# Shaping a nanobody against DnaK

A histidine sits on a helix of our target, about a turn away from a glutamate and an aspartate, offering a binder both a ring to lean on and negative charge to pair with. The target is the molecular chaperone DnaK from Ectobacillus, possibly just one domain of it, and the binder is a 114-residue nanobody. Every structure and binding effect described here is predicted by computation, not measured.

Target sequence: MDTATIYFDIRQELELIRRELRARLAQEQHQMYFMETSVELFGPVLTEEEAKRRTVLQHIQEDLKDVELALCKMDNGTYGVCEETGQTLSLRQLHIMPTARTMNELLYQRLQSV

Starting nanobody: QVQLVETGGGLVQPGGSLRLSCTASGFRFRYYERTWYRQAPGKQRELVAVIRGASGRSNYTDSVRGRFTISRDNTKNMVYLQMNSLKPEDTAVYYCNVGNEDSWGQGTQVTVSS

Predicted starting complex, target first:
């Protein structure tokens, strides 16, 4: 069984996530442009909500990078391999954390969340 | 419209533990990031913990790192905050949030006092 067949469902989920993150990124970048224009009019004071929006935008950008890396790895046949040890990550763990890059990442953060 | 309900707060002695829960409904995309904030009397609401939507990676403000653990159950739309080794300075109303949602729940009071 080749890797494209094994990871088919995970790839479909990653493509859905990428599509949603790209849409959110475009929306948040438009809002950031509007917010920066408003700061010029009213000075450099940021509200709690503006600070939250900047943080959320940063997180969307970082998450999108992770998803695009995972999809790139699927395209070049390296998906599902721990970057530190070379061991294959389990399908169950990859269904929980499709962007996982290392075994430690799965054991420390993801397994406790599930 | 997102609805947020925080539970699990209470009065606890220094060194104690509490587990907060957040019920969230009314949003369509289950991979939005989930957050905990807190607000002490007379202070700005501050970020405490985040779990990222796509990656599931978590991060914490420095004052709680190593003591608090954020986790989630996407199938139930739940997010949790396990708070260990509680200190008087952790006394606050705790709020959860989803993505960059503008509205807030009522929060749950955590009081750490002897």
């Amino acid at each position: 069984m080749d890797t494209a067949t094994i990871y088919f469902d995970i790839r479909q989920e990653l493509e859905l996530i990428r599509r949603e993150l790209r849409a959110r990124l475009a929306q948040e970048q438009h809002q950031m442009y509007f917010m920066e224009t408003s700061v010029e009019l009213f000075g450099p004071v940021l509200t709690e909500e503006e600070a939250k929006r900047r943080t959320v935008l940063q997180h969307i950008q970082e998450d999108l990078k992770d998803v695009e890396l995972a999809l790139c790895k699927m395209d070049n046949g390296t998906y599902g391999v721990c970057e530190e040890t070379g061991q294959t990550l389990s399908l169950r763990q990859l269904h929980i954390m499709p962007t996982a890059r290392t075994m430690n990442e799965l054991l420390y953060q993801r397994l406790q969340s599930v | 419209q997102v609805q947020l309900v925080e539970t699990g707060g209470g009065l606890v002695q220094p060194g104690g533990s509490l587990r907060l829960s957040c019920t969230a409904s009314g949003f369509r995309f289950r991979y939005y990031e989930r957050t905990w904030y807190r607000q002490a009397p007379g202070k700005q609401r501050e970020l405490v913990a985040v779990i990222r939507g796509a990656s599931g990676r978590s991060n914490y403000t420095d004052s709680v790192r190593g003591r608090f653990t954020i986790s989630r159950d996407n199938t139930k739309n739940m997010v949790y905050l396990q708070m260990n080794s509680l200190k008087p300075e952790d006394t606050a109303v705790y709020y959860c949030n989803v993505g960059n949602e503008d509205s807030w729940g009522q929060g749950t009071q955590v009081t750490v006092s002897s």

Residues are numbered sequentially along each chain, not by an antibody scheme. Each trial applies script-chosen substitutions to the baseline, the best design so far.

## Trial 1: I51L and G56N

Together, I51L and G56N in the nanobody's CDR2 loop are predicted to improve binding, and both enter the baseline. Position 51 has no lasting target contact before or after, while Asn56 adds a hydrogen bond to the target's Ile96 backbone. The pose shifts, and the binder's Arg57 gains contacts with target Met97 and Thr99. Neither substitution can be credited alone.

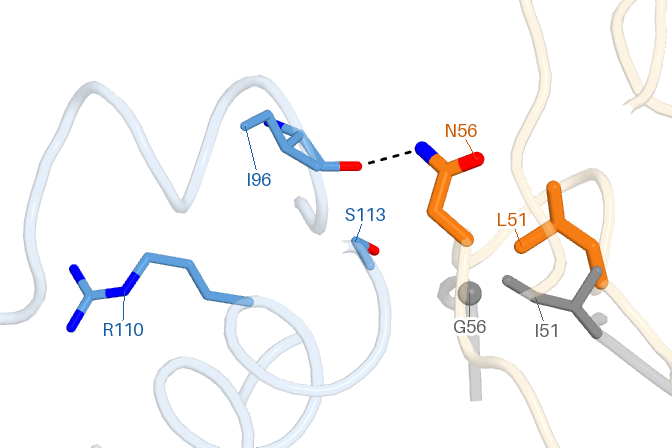
G56N and I51L, with old side chains in gray, new ones in orange, and target Ile96, Arg110 and Ser113 in blue. In every panel, a dashed line is a polar contact in that particular model; a bond that most other predictions lack is treated as absent in the text.

## Trial 2: Y32W

Y32W, in CDR1, ranks lower and is dropped. Both rings rest against the target's Arg24, but the binder's Thr69 loses a hydrogen bond to the backbone of target Gln112. The extra bulk may disturb how the nanobody sits.

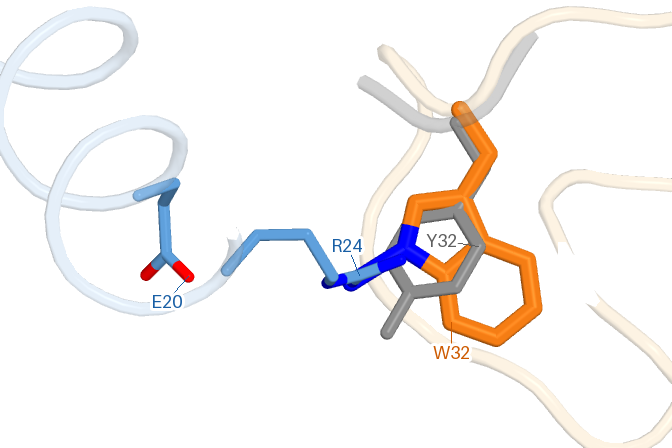
Y32W beside target Glu20 and Arg24.

## Trial 3: Y31A and R57Y

Combining Y31A with R57Y is predicted to impair binding severely. In the baseline, the binder's Tyr31 lies across target Glu13, Leu16, Ile17 and Glu20, while its Arg57 forms salt bridges with target Asp66 and Glu105. The variant gives up both that ring and that charge and cannot be placed reliably, so the blame cannot be divided.

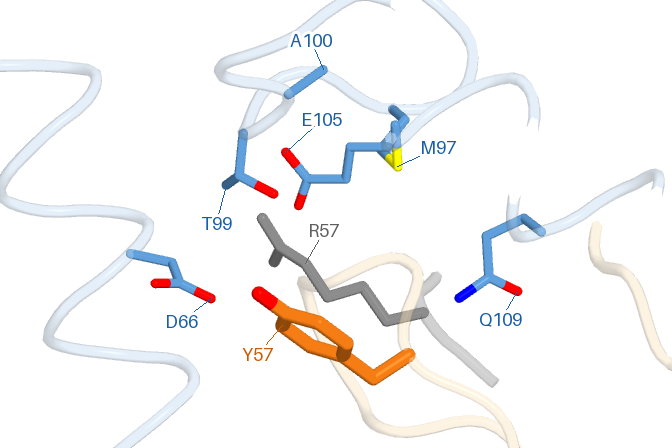
R57Y among target Asp66, Met97, Thr99 and Glu105.

## Trial 4: R57K

With R57K, the modelled interface deteriorates sharply. Lysine keeps the salt bridges to target Asp66 and Glu105 and the contact with Met97, but loses the hydrogen bonds to Thr99. Charge alone seems insufficient here: arginine's broad guanidinium group can donate hydrogen bonds in directions that lysine's amine may not cover.

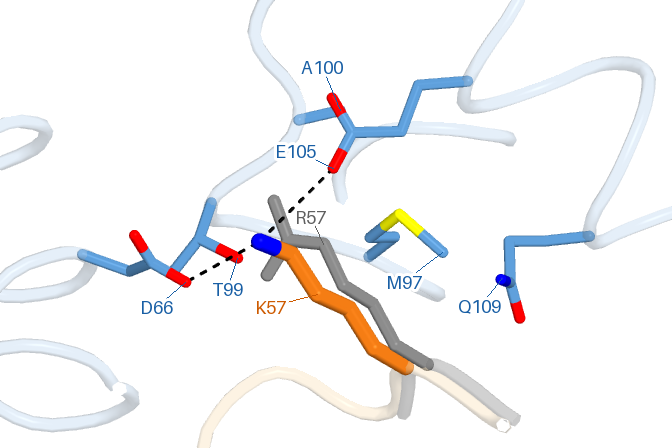
R57K with target Asp66, Met97, Thr99 and Glu105.

## Trial 5: D102N

D102N, in CDR3, leaves the ranking about the same and is not adopted. Aspartate's salt bridge with target Arg53 gives way to hydrogen bonding and packing with target Glu49, apparently an even trade.

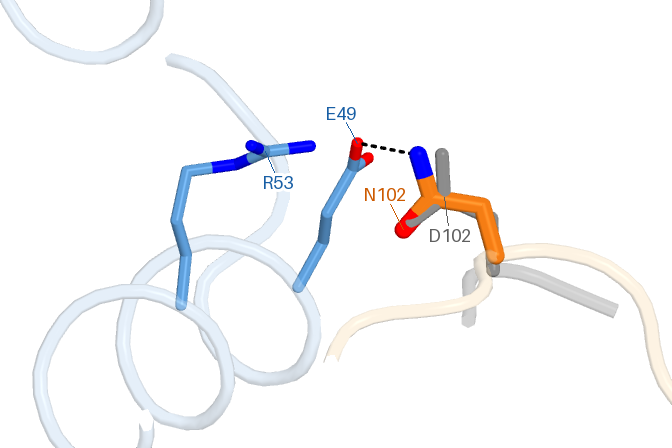
D102N near target Glu49 and Arg53.

## Trial 6: Y31R

Y31R is predicted to diminish binding greatly. Arginine forms a salt bridge with target Glu13 and still touches Ile17 and Glu20, but no longer covers Leu16. The binder's Arg57 also loses its hydrogen bonds to target Thr99. A new charge pair seems poor compensation for a flat ring on this partly hydrophobic patch.

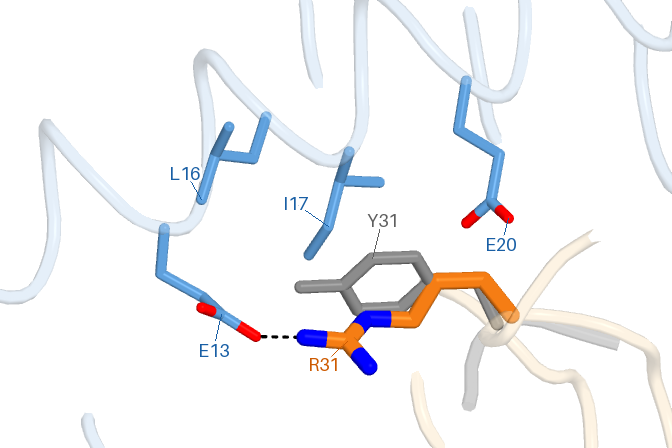
Y31R against target Glu13, Leu16, Ile17 and Glu20.

## Trial 7: R52E

R52E, in CDR2, ranks far lower. The baseline's Arg52 leans on target His59, hydrogen-bonds to its backbone, and pairs with Glu62 and Asp63. The variant yields no trustworthy pose, though repulsion between glutamate and those acids is a plausible contributor.

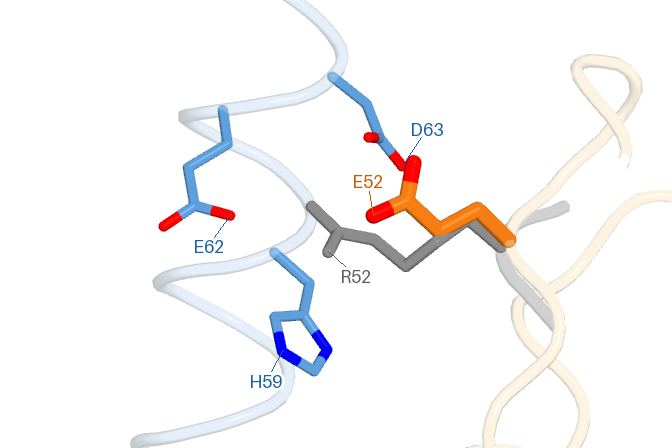
R52E laid onto the earlier design's pose, with target His59, Glu62 and Asp63.

## Trial 8: Y31G

Y31G makes the modelled interface deteriorate badly. Glycine offers only a backbone hydrogen bond to target Glu20, leaving none of tyrosine's packing. The pose shifts, and the binder's Glu33 and Arg57 lose contacts too, suggesting that the ring helps position the whole nanobody.

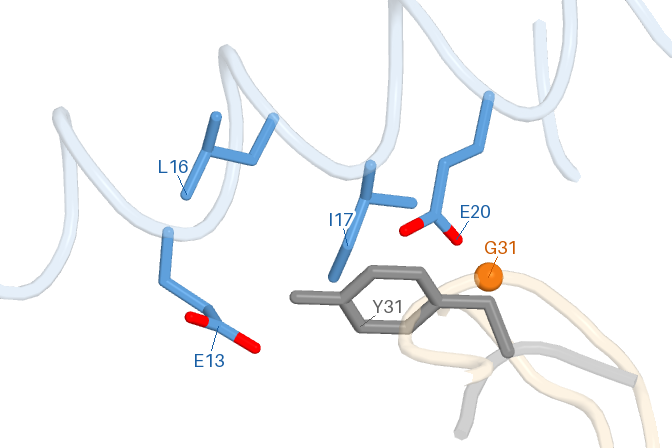
Y31G with target Glu13, Leu16, Ile17 and Glu20.

## Trial 9: Y32Q

Y32Q is predicted to boost binding and joins I51L and G56N in the baseline. Glutamine lies against target Arg24 just as tyrosine does, so the contacts do not explain the gain. Given tryptophan's result, a slimmer, flexible polar side chain may simply fit better.

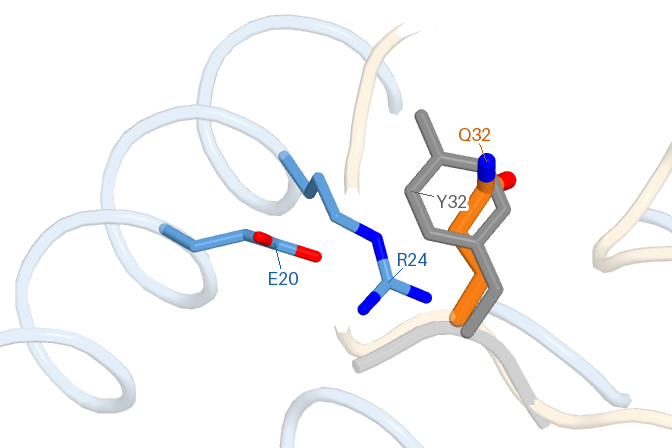
Y32Q beside target Glu20 and Arg24.

## Trial 10: S55I

S55I, in CDR2, leaves predicted binding essentially unchanged, so serine stays. Where serine only grazes the target, isoleucine settles against its Asp63 and Thr99. However, the binder's Arg57 loses its salt bridge to target Asp66 and its hydrogen bonds to Thr99, which may cancel the benefit.

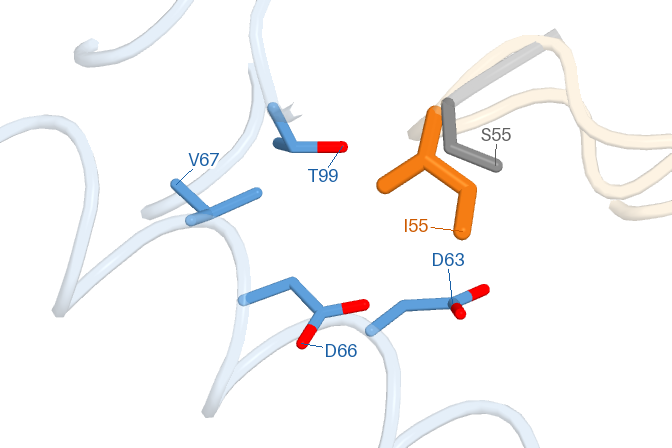
S55I near target Asp63, Asp66 and Thr99.

## Trial 11: Q32Y and N100D

Q32Y with N100D ranks lower than the baseline. In CDR3, Asp100 gains salt bridges to target Arg24 and Arg53, but puts negative charge beside target Glu28, formerly asparagine's hydrogen-bond partner. Position 32 still touches Arg24. Because Q32Y undoes a favorable substitution, the decline need not come from N100D.

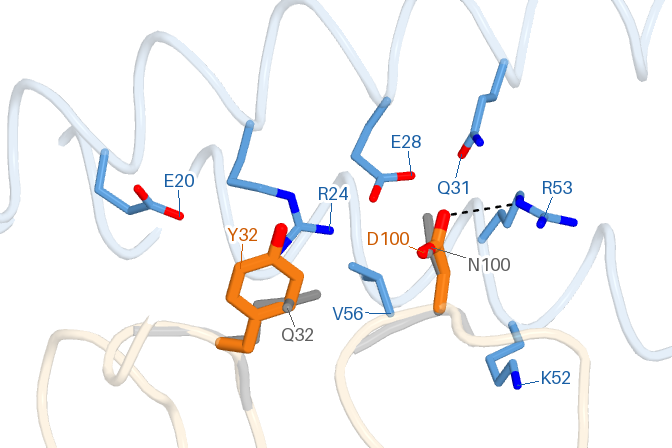
N100D and Q32Y with target Arg24, Glu28, Arg53 and Val56.

## Trial 12: R52G

R52G is predicted to impair binding heavily. It removes the side chain that engages target His59, Glu62 and Asp63, and no dependable pose emerges. Glycine brings no negative charge, so losing arginine appears damaging even without repulsion.

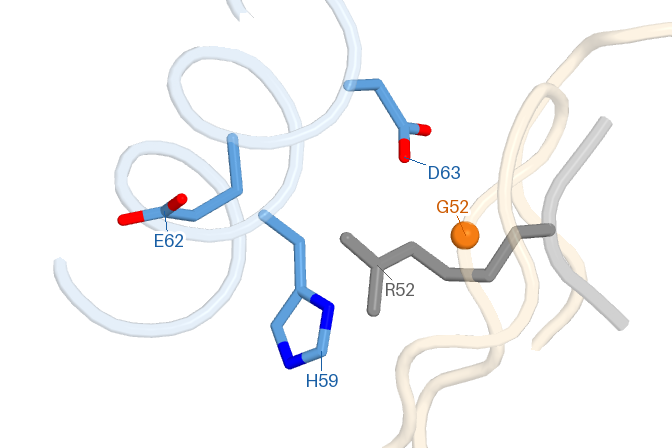
R52G facing target His59, Glu62 and Asp63.

## Trial 13: R30L and N56L

With R30L and N56L, the modelled interface deteriorates. Position 30 keeps its backbone hydrogen bond to target Glu20. Leu56 trades asparagine's hydrogen bond to target Ile96 for packing there, and its backbone bonds to Gln109. The binder's Tyr31 also slips off target Leu16, and its Arg57 lets go of target Thr99. Either substitution could be responsible.

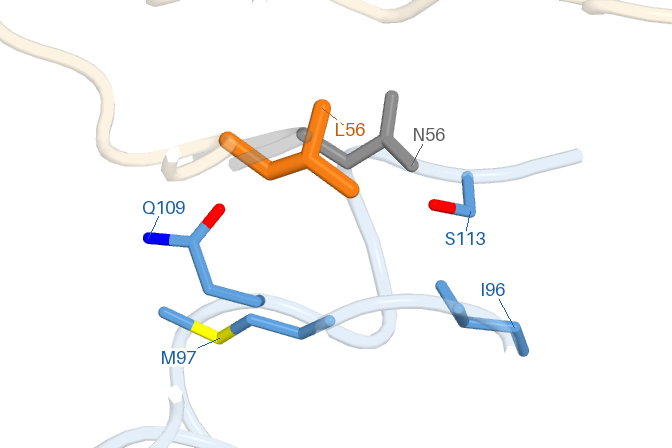
N56L among target Ile96, Met97 and Gln109.

## Trial 14: R52L and D102Y

Pairing R52L with D102Y ranks far lower. Leucine cannot replace Arg52's salt bridges, and tyrosine adds bulk where the binder's Asp102 now touches target Glu49. With no reliable pose, the new contacts are unknown. Earlier results cast suspicion on R52L, but do not clear D102Y.

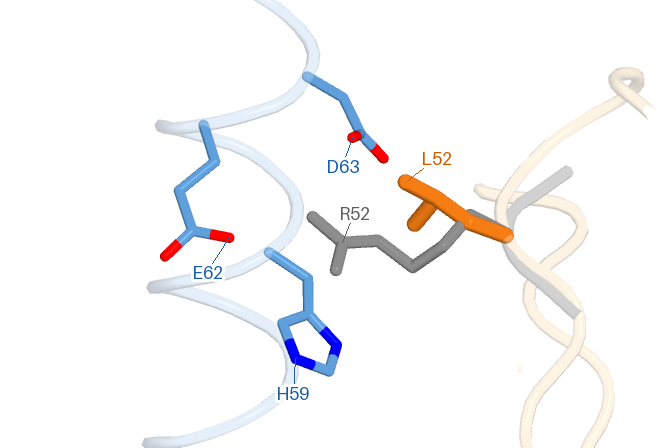
R52L laid onto the earlier design's pose, near target His59, Glu62 and Asp63.

## Trial 15: R52N

R52N is predicted to diminish binding steeply. Asparagine is polar, but short and neutral, and the variant has no convincing placement. Spanning target His59, Glu62 and Asp63 probably takes arginine's reach and positive charge.

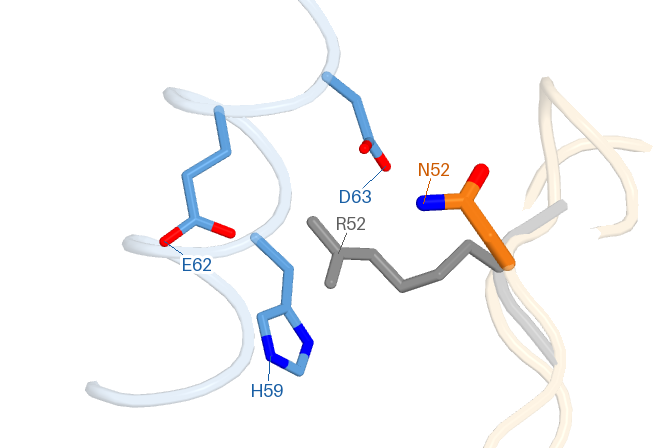
R52N laid onto the earlier design's pose, beside target His59, Glu62 and Asp63.

## Trial 16: Y31H and N56V

Y31H with N56V ranks lower, and the baseline stands. His31 hydrogen-bonds to target Glu13 and Glu20 and still meets Ile17, but its smaller ring misses Leu16. Val56 touches target Met97 instead of bonding to the Ile96 backbone, while the binder's Arg52 and Arg57 lose hydrogen bonds to the target's backbone. The effects of the substitutions cannot be separated.

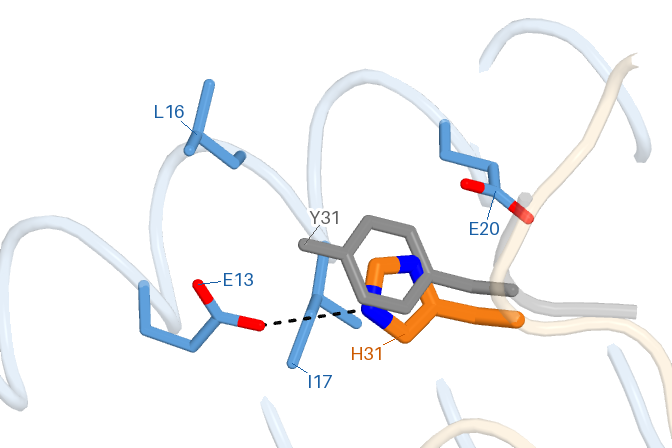
Y31H against target Glu13, Leu16, Ile17 and Glu20.

## The resulting design: Y32Q, I51L and G56N

The best design comes from trial 9 and carries Y32Q, I51L and G56N. It ranks far higher than the starting nanobody, and its interface is predicted with confidence.

Final nanobody: QVQLVETGGGLVQPGGSLRLSCTASGFRFRYQERTWYRQAPGKQRELVAVLRGASNRSNYTDSVRGRFTISRDNTKNMVYLQMNSLKPEDTAVYYCNVGNEDSWGQGTQVTVSS

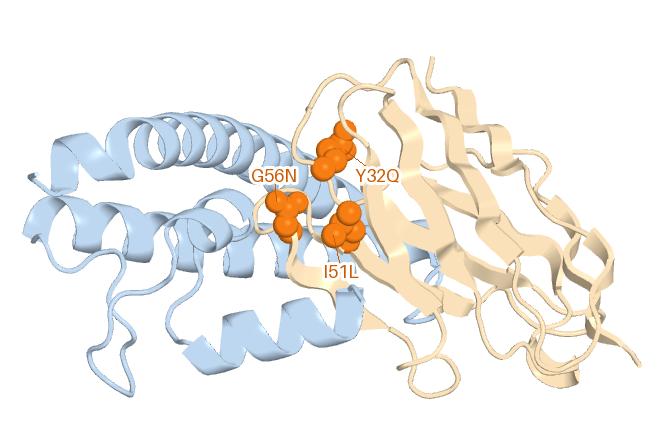
The whole final complex, with the target in pale blue, the binder in pale orange, and the side chains changed by Y32Q, I51L and G56N as orange spheres.

## What this target wants

The predictions favor an interface carried by the binder's Tyr31, Arg52 and Arg57. Position 31 calls for a ring broad enough to cover target Leu16, Ile17 and Glu20. Position 52 calls for a long, positive side chain that lies along target His59 and reaches Glu62 and Asp63. At position 57, arginine combines salt bridges to target Asp66 and Glu105 with hydrogen bonds to Thr99 that lysine fails to make.

Around that core, the predictions prefer glutamine to a large aromatic at binder position 32. They also favor Leu51 with Asn56, whose amide bonds to the target's backbone, although that evidence comes only from paired substitutions. Positions 55 and 102 tolerate isoleucine and asparagine, respectively, without gain.

The changes to avoid, on these predictions, are stripping the ring from position 31 and replacing either core arginine. A new salt bridge or hydrophobic contact is no guarantee of a better design, especially when existing contacts slip away as it forms.